Substitutions in a minibinder against a Bacillota tetratricopeptide repeat protein

The target is a tetratricopeptide repeat protein from Bacillota.

Target sequence: MGSYILCQVKRASMPYYIENISTNIYSIEELCYYFYHNIYLLDETILNEHLCDWIRKELGLERLYRRLYKVLEDEEGTSEFILAVFKEINYLSHQEFKKLNENLNLLQQQPAVQREKKKGDYLVENKMYVNALRIYENALRKEDKEGLGQQFNGGIYHNMGCAYMYLFQFKEASECFLKAYRLLNTRQALKHYLTACCLMDESSFSSICREMEASGELEEEVRNSLKEAGEQAPPPQGEPQELLGQFIRDYHRSTGF

Starting binder sequence: MSDDFDYIIDEDGYIIYDYRYSAENARILEEIRAIEDAYDNGELTEEEAEELLDDVYDYIRNR

Folding the sequences together gives this model.
Amino acid sequence: MGSYILCQVKRASMPYYIENISTNIYSIEELCYYFYHNIYLLDETILNEHLCDWIRKELGLERLYRRLYKVLEDEEGTSEFILAVFKEINYLSHQEFKKLNENLNLLQQQPAVQREKKKGDYLVENKMYVNALRIYENALRKEDKEGLGQQFNGGIYHNMGCAYMYLFQFKEASECFLKAYRLLNTRQALKHYLTACCLMDESSFSSICREMEASGELEEEVRNSLKEAGEQAPPPQGEPQELLGQFIRDYHRSTGF
Amino acid sequence: MSDDFDYIIDEDGYIIYDYRYSAENARILEEIRAIEDAYDNGELTEEEAEELLDDVYDYIRNR
């Protein structure tokens, strides 16, 4: 039996920092949990010698270290690295391991830029908006070289716009939604562009609607959705000072592209 | 204060999110605008407004 029993693995004194989720981990259980639930985030930024060194130095898992180092040295790929961890660590049931292997095979067959887009989407779903935007920008650079087309790029810009909206960066959101609209030509992209514009500067909204040739129905839909949300807004639960700090720092970083 | 995303799946199987302007986001925006108005009216210095806006970002990031 080559498996490690989880209760026999020591915890790290010095954590490993997982940048994609801004989280320190201290144990092999936490690493396995992260790998199993986040396969779209796993690439050479974590599947590398630094992680291997941490596994050896901080967790004392010499046999796992040597196997993982050999996977890297032989360039066997990310799927083999991930599978090697679960072959040595008795964390998954047989059914869970089979599902993992199937999911890794499906993921391996996708073009690199498509995987990057899905990684961004996963980060948005987990409310990691700043990280998602960085990943989406990388995907757009790769797409320029691979030529996947207007529908794919439009989807990326659309989801970037949504991330900017949740960061209250309406100027950047509007720029993304406009690019998405020009690529997708969808009512949804136009609606989001107009929503961002209205939130950014209500006084210019009617003029922008005319410029975009938006229907009166769409213009009224945007106005009503914003009005209804404002009328239903509860009183603030916390001090204004507690609510406000990080938004400006993230805004300044993102506008610096 | 978790906003659940509505979304559709496009023809190629990729997620396209549908942004929803919520009552909570409306409240947050009102506070941002109040700070910006106070700065524009000379009631706050740039440094004071930045500190207050930094607190909003802490809330947004940790909600």

All structures and binding effects described here are computed rather than measured.

1. The first mutant carries E30Q in helix 1 and E48Q in helix 2, where neither glutamate has a steady target contact. Per the model, the pair probably raises affinity, and the mutant becomes the running best. Q30 grazes target G230 and A233 through P236, Q48 stays free, and binder E31 and V56 now meet target F247. Removing negative charge may help the helices settle, but neither substitution can be credited alone.

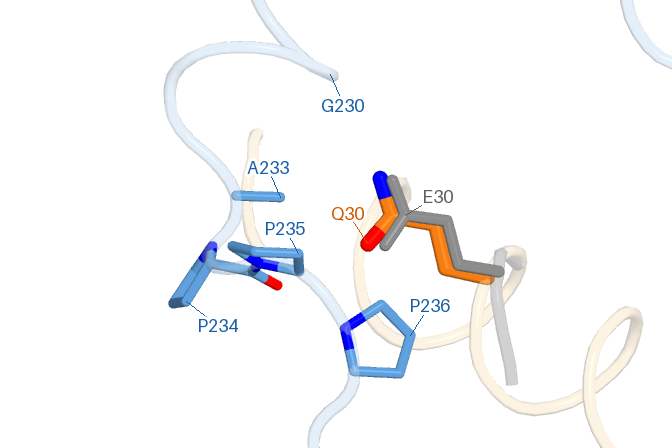
E30Q is shown by target G230 and A233 through P236, with the old side chain gray, the new one orange and target residues blue. These views use one predicted model apiece and draw its polar contacts as dashes; the description keeps to bonds found in a majority of the models.

2. E31R and I60V replace residues resting on target F247 and F168, respectively. The takeaway is that predicted binding holds steady, and neither is kept. R31 lies against target L244 and F247, while V60 touches target L167 and F168. Both positions retain their partners, which may explain the tolerance.

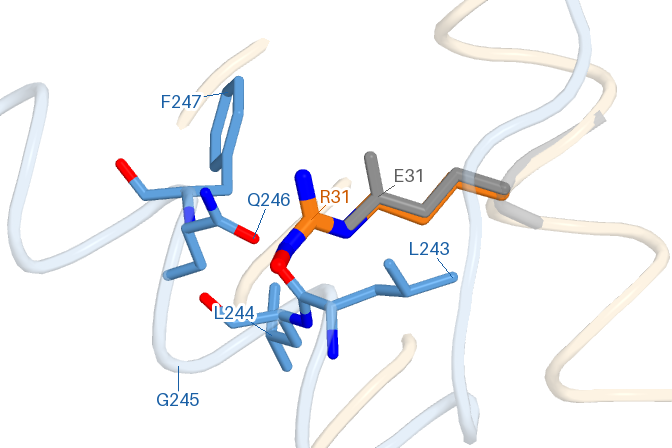
E31R is shown beside target L243 through F247.

3. E24G changes a helix 1 residue with no lasting target contact, and V56I enlarges a helix 2 residue touching target F247. The prediction flags a large drop in affinity, and the mutant is discarded. No reliable bound arrangement emerges, so contacts cannot explain the loss. Glycine may destabilize the helix, or isoleucine may crowd its neighbors.

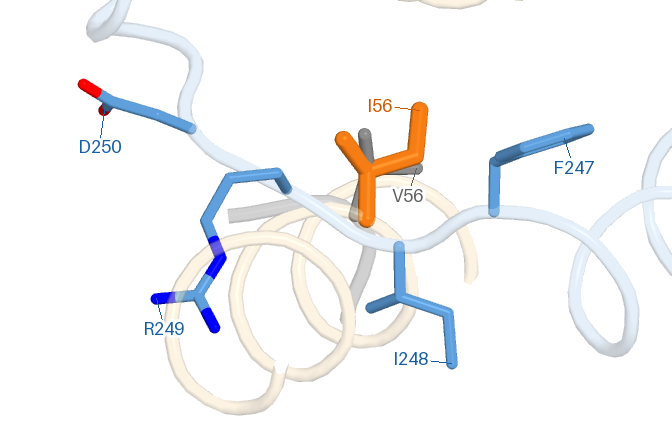
V56I is laid onto the earlier pose, near target F247 through D250.

4. Y14A and Y19D remove two aromatic rings. Y14, on strand 2, hydrogen-bonds to target Q114 and lies against K117 and F152, while loop residue Y19 contacts target M165, Y166 and H192. Bearing these substitutions, the binder is predicted to bind far less strongly, and the running best stands. The binder shifts, A14 loses contact, D19 only brushes target Q232, and the strand loses hydrogen bonds to target K117 and D121. Either ring, or both, probably anchors this segment.

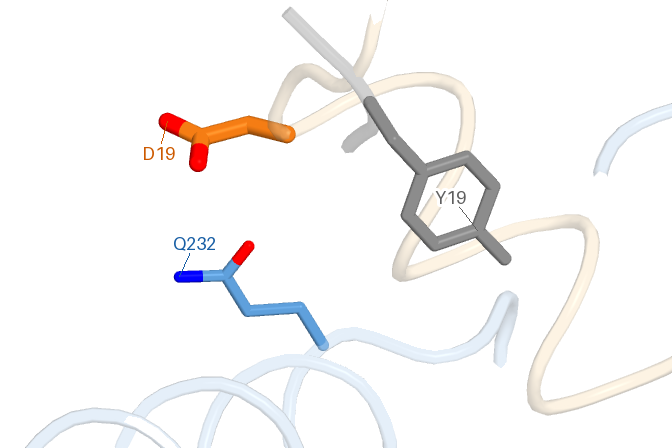
Y19D is shown near target Q232, with the old binder laid onto the new pose.

5. Y14L replaces the same ring with an aliphatic side chain, and I16E puts a charge where isoleucine meets target G155 and H158. Per the model, affinity probably falls sharply, so both are dropped. L14 takes over the former site of I16, E16 disengages, and binder G13 forms the backbone hydrogen bonds to target K117 and N159 previously made by I15. The strand appears to slip by two residues, perhaps to keep a nonpolar group against target G155.

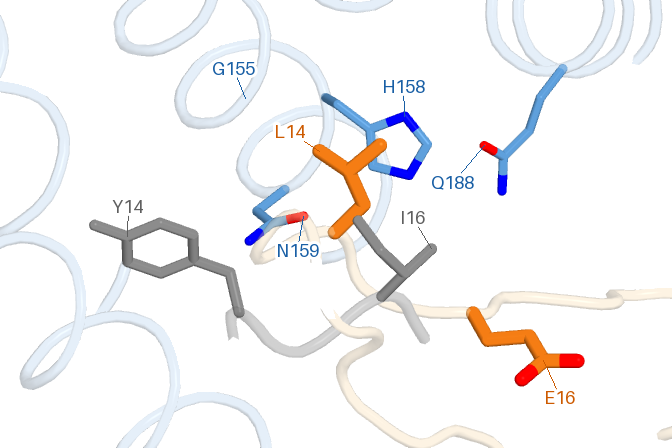
Y14L and I16E are shown with target G155, H158, N159 and Q188, the old binder overlaid on the new pose.

6. E11T alters a loop residue that skims target Q151, and Q48L alters one with no stable target partner. The computed result is essentially unchanged binding, and neither is adopted. T11 makes no steady contact, and L48 reaches target F247 as binder E31 leaves it, plausibly an even exchange.

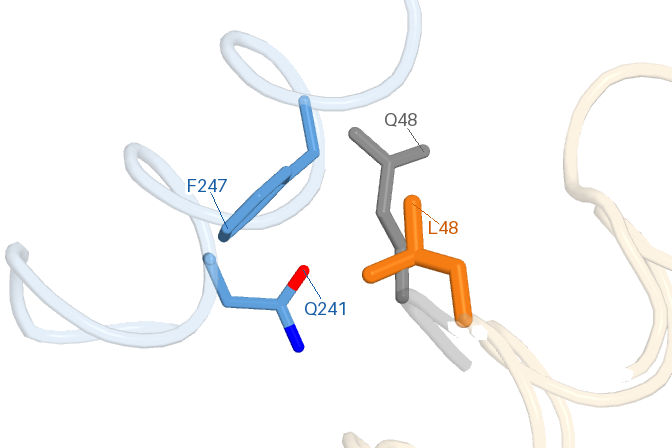
Q48L is shown with target Q241 and F247.

7. D4M and F5Y modify the N-terminal loop, where D4 touches target Y166 and F5 sits against target V124, Y129 and Y166. Predicted affinity goes down, and the running best is retained. Both new residues lose contact, the binder shifts, and its L29 leaves target F168. The added hydroxyl may suit this largely nonpolar patch poorly, although losing the aspartate could also be responsible.

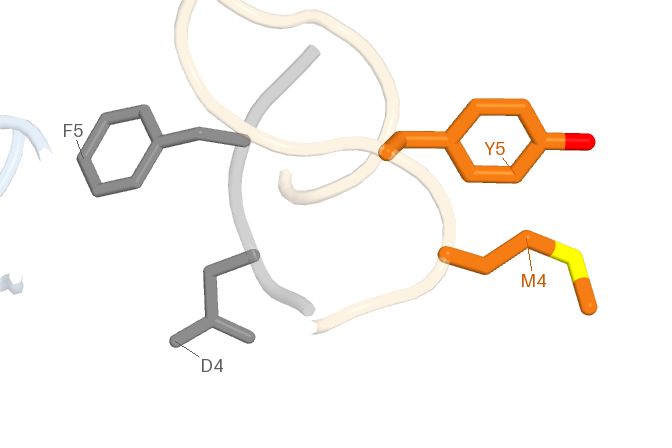
F5Y and D4M are shown with the old binder laid onto the new pose and no target residue close enough to draw.

8. Y14E places an acid at the site formed by target Q114, K117 and F152. Y17F removes the hydroxyl from a strand residue that hydrogen-bonds to target E125 and the D121 backbone and lies against V124, N159 and C162. With these substitutions, the binder is expected to bind much more weakly, and the mutant is set aside. It cannot be placed on the target with confidence. The earlier losses involving position 14 cast suspicion on Y14E, without isolating it.

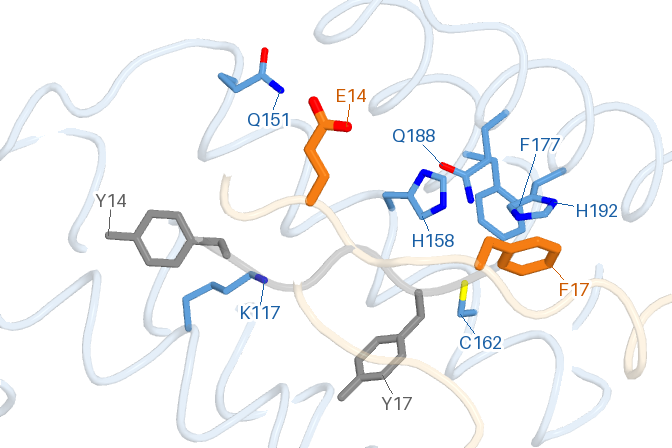
Y17F and Y14E are laid onto the earlier pose, among target residues including K117, H158, C162 and Q188.

9. D4E lengthens the acid touching target Y166, and E24R reverses the charge of a residue without a steady partner. Per the model, the pair probably lowers affinity greatly, and it is not kept. The binder moves, E4 disengages, R24 grazes target A233 and P234, and binder E31 and Y59 leave target F247. Both positions were also changed in earlier unfavorable mutants, so either could be responsible.

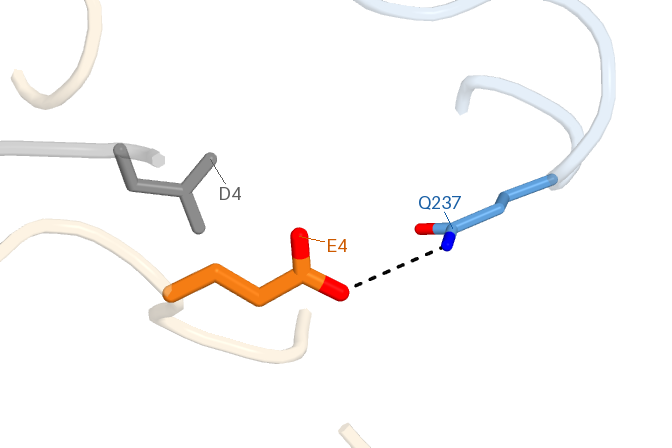
D4E is shown near target Q237, with the old binder overlaid on the new pose.

10. D18E extends a loop residue hydrogen-bonded to target Q188 and H192, and I60E puts a charge beside target F168. The upshot is about the same predicted binding, so the running best stays. E18 keeps the bond to target Q188, while E60 loses contact. The binder's helices shift from target F247 toward P236 and I248, which may compensate.

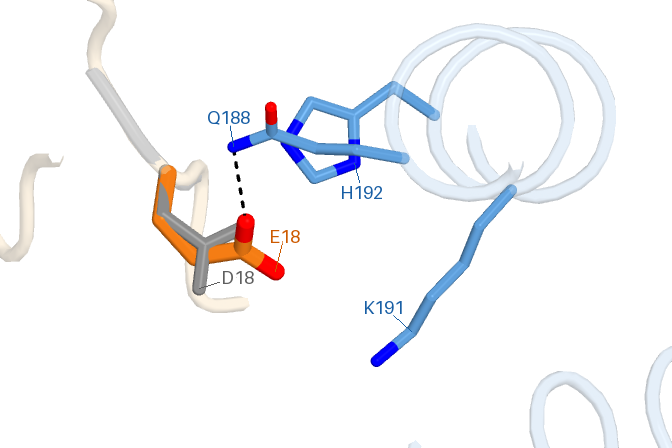
D18E is shown with target Q188, K191 and H192.

11. I28F enlarges a helix 1 residue touching target F168 and F247, and L53M changes a helix 2 residue with no persistent target contact. Computed affinity is flat, and neither is carried forward. F28 retains only target F168, and M53 remains free. The helices again trade target F247 for P236 and I248, suggesting that they have more than one comparable resting position.

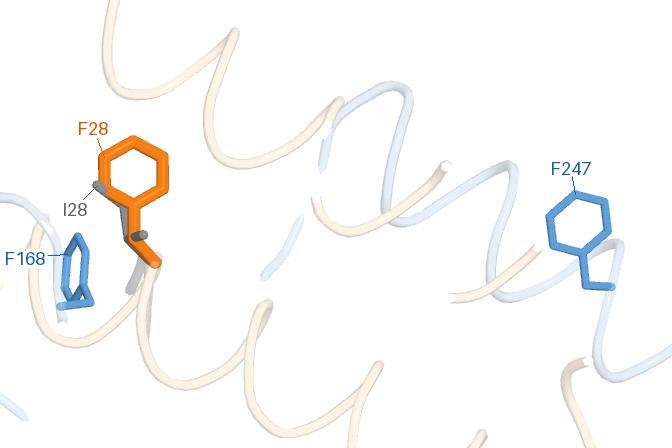
I28F is shown with target F168 and F247.

12. Y17F again removes the hydroxyl near target D121 and E125, now paired with N25D at a helix 1 residue touching target F168. Bearing both, the binder is predicted to bind more strongly and becomes the running best. F17 loses the hydrogen bonds to target D121 and E125 but keeps its packing, and its backbone bonds to target Q188 as well as H158 and N159. D25 still touches target F168. The hydroxyl appears dispensable, which further implicates Y14E in mutant 8, but the gain could come from either substitution.

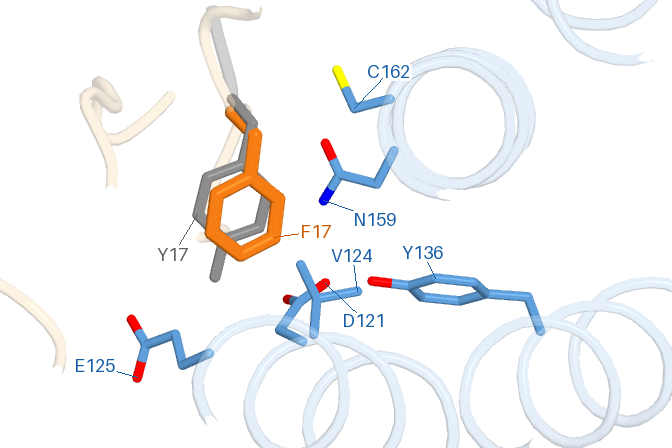
Y17F is shown with target D121, V124, E125, Y136, N159 and C162.

13. Y14M replaces the ring lying against target Q114, K117, K118 and F152, and Y21K charges a loop position facing target L199, L226 and A229. Per the model, affinity probably drops steeply, and both are rejected. M14 moves to target G155, H158 and L184, and binder G13 again bonds to target K117 and N159, while K21 merely brushes target Q232. The strand seems to slip without its ring, and lysine is likely a poor match for the nonpolar patch.

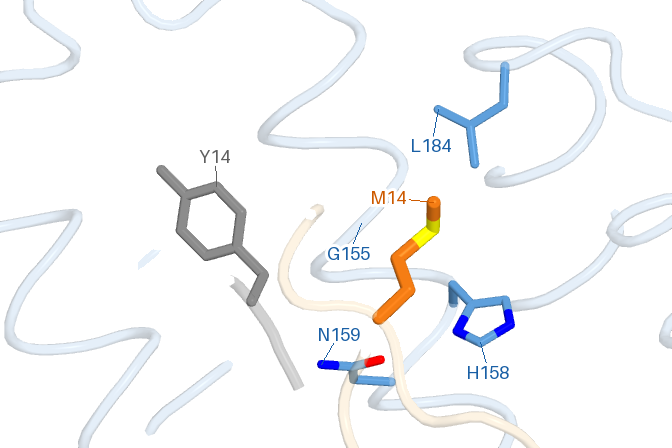
Y14M is shown with target G155, H158, N159 and L184, the old binder laid onto the new pose.

14. Y14W puts a larger ring at the same site, and R61K changes a helix 2 residue in slight contact with target L167. On balance, modelled binding holds steady, and the running best is unchanged. W14 keeps the tyrosine's packing partners without the hydrogen bond to target Q114, and K61 still grazes target L167. Aromatic packing therefore seems more important here than that bond.

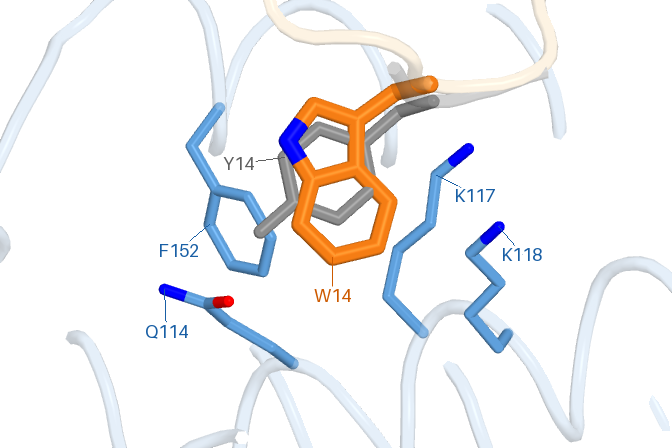
Y14W is shown with target Q114, K117, K118 and F152.

15. Y21M replaces the ring on target L199, L226 and A229, and E31R changes a residue now skimming target L243 and L244. Predicted affinity registers no clear change, and neither is kept. M21 holds target L199 and A229, suggesting that a flexible nonpolar chain suffices. R31 meets target F247 and forms a salt bridge with target D250, but binder Y59 leaves target F247 and Y251, possibly offsetting this.

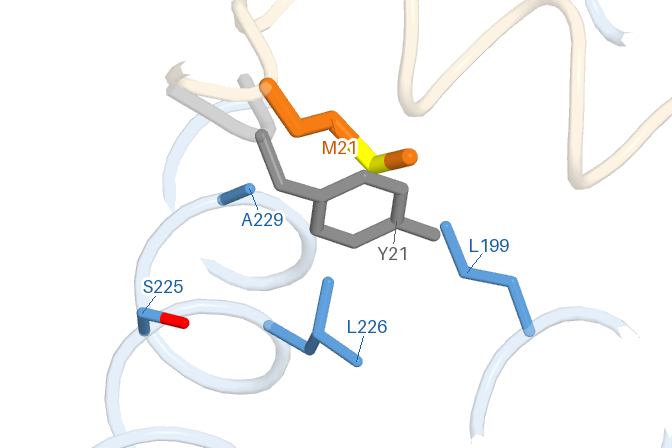
Y21M is shown with target L199, S225, L226 and A229.

16. Y21F removes the hydroxyl at that same patch, and A26M enlarges a helix 1 residue touching target A229. Carrying these substitutions, the binder is expected to bind about as strongly, and the running best stands. F21 rests on target L199 and L226, while M26 spans target A229, G230 and A233. The nonpolar patch stays covered, and the wider reach apparently adds little.

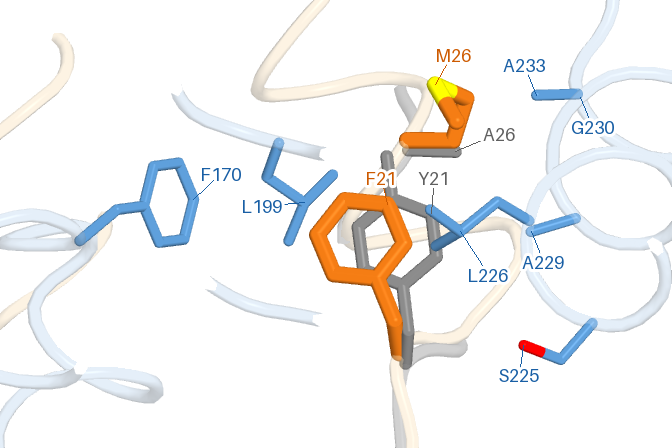
Y21F and A26M are shown with target residues including L199, L226, A229, G230 and A233.

The best design overall is mutant 12, which carries Y17F, N25D, E30Q and E48Q. It has a confidently modelled interface and is predicted to bind far better than the starting design.

Final sequence: MSDDFDYIIDEDGYIIFDYRYSAEDARILQEIRAIEDAYDNGELTEEQAEELLDDVYDYIRNR

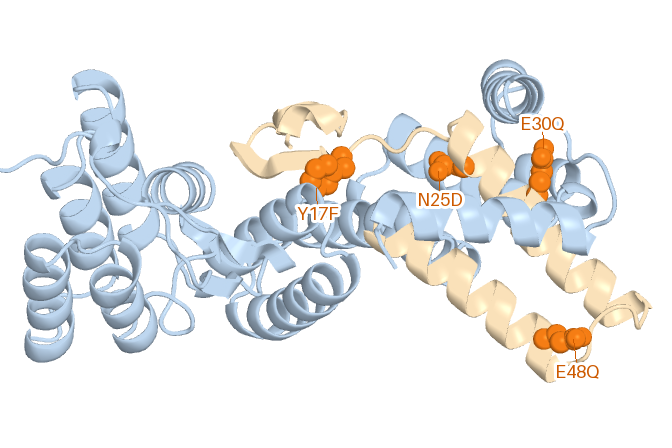
The final complex is shown with the target pale blue, the binder pale orange and the side chains that differ from the start as orange spheres.

The predictions favor a binder whose strand 2 is held in register by backbone hydrogen bonds to target K117, H158 and N159. Its preferred side chains appear to be an aromatic ring at 14, a nonpolar group at 16 and a ring at 17, where phenylalanine suffices. In the following loop, an acid at 18 bonds to target Q188, Y19 covers target M165, Y166 and H192, and tyrosine, phenylalanine or methionine at 21 meets target L199. Binder F5 covers target V124, Y129 and Y166, while D4 forms a salt bridge with target K127 in the final complex.

The helices place binder I28, L29 and I60 against target F168 and tolerate more variation, though added contacts there do not reliably improve predicted binding. Because every mutant pairs two substitutions, individual effects remain inferences. With that limit, the predictions favor keeping both adopted pairs and avoiding non-aromatic residues at 14, charges at 16, 19 or 21, and the tested changes to binder D4, F5, E24 and V56.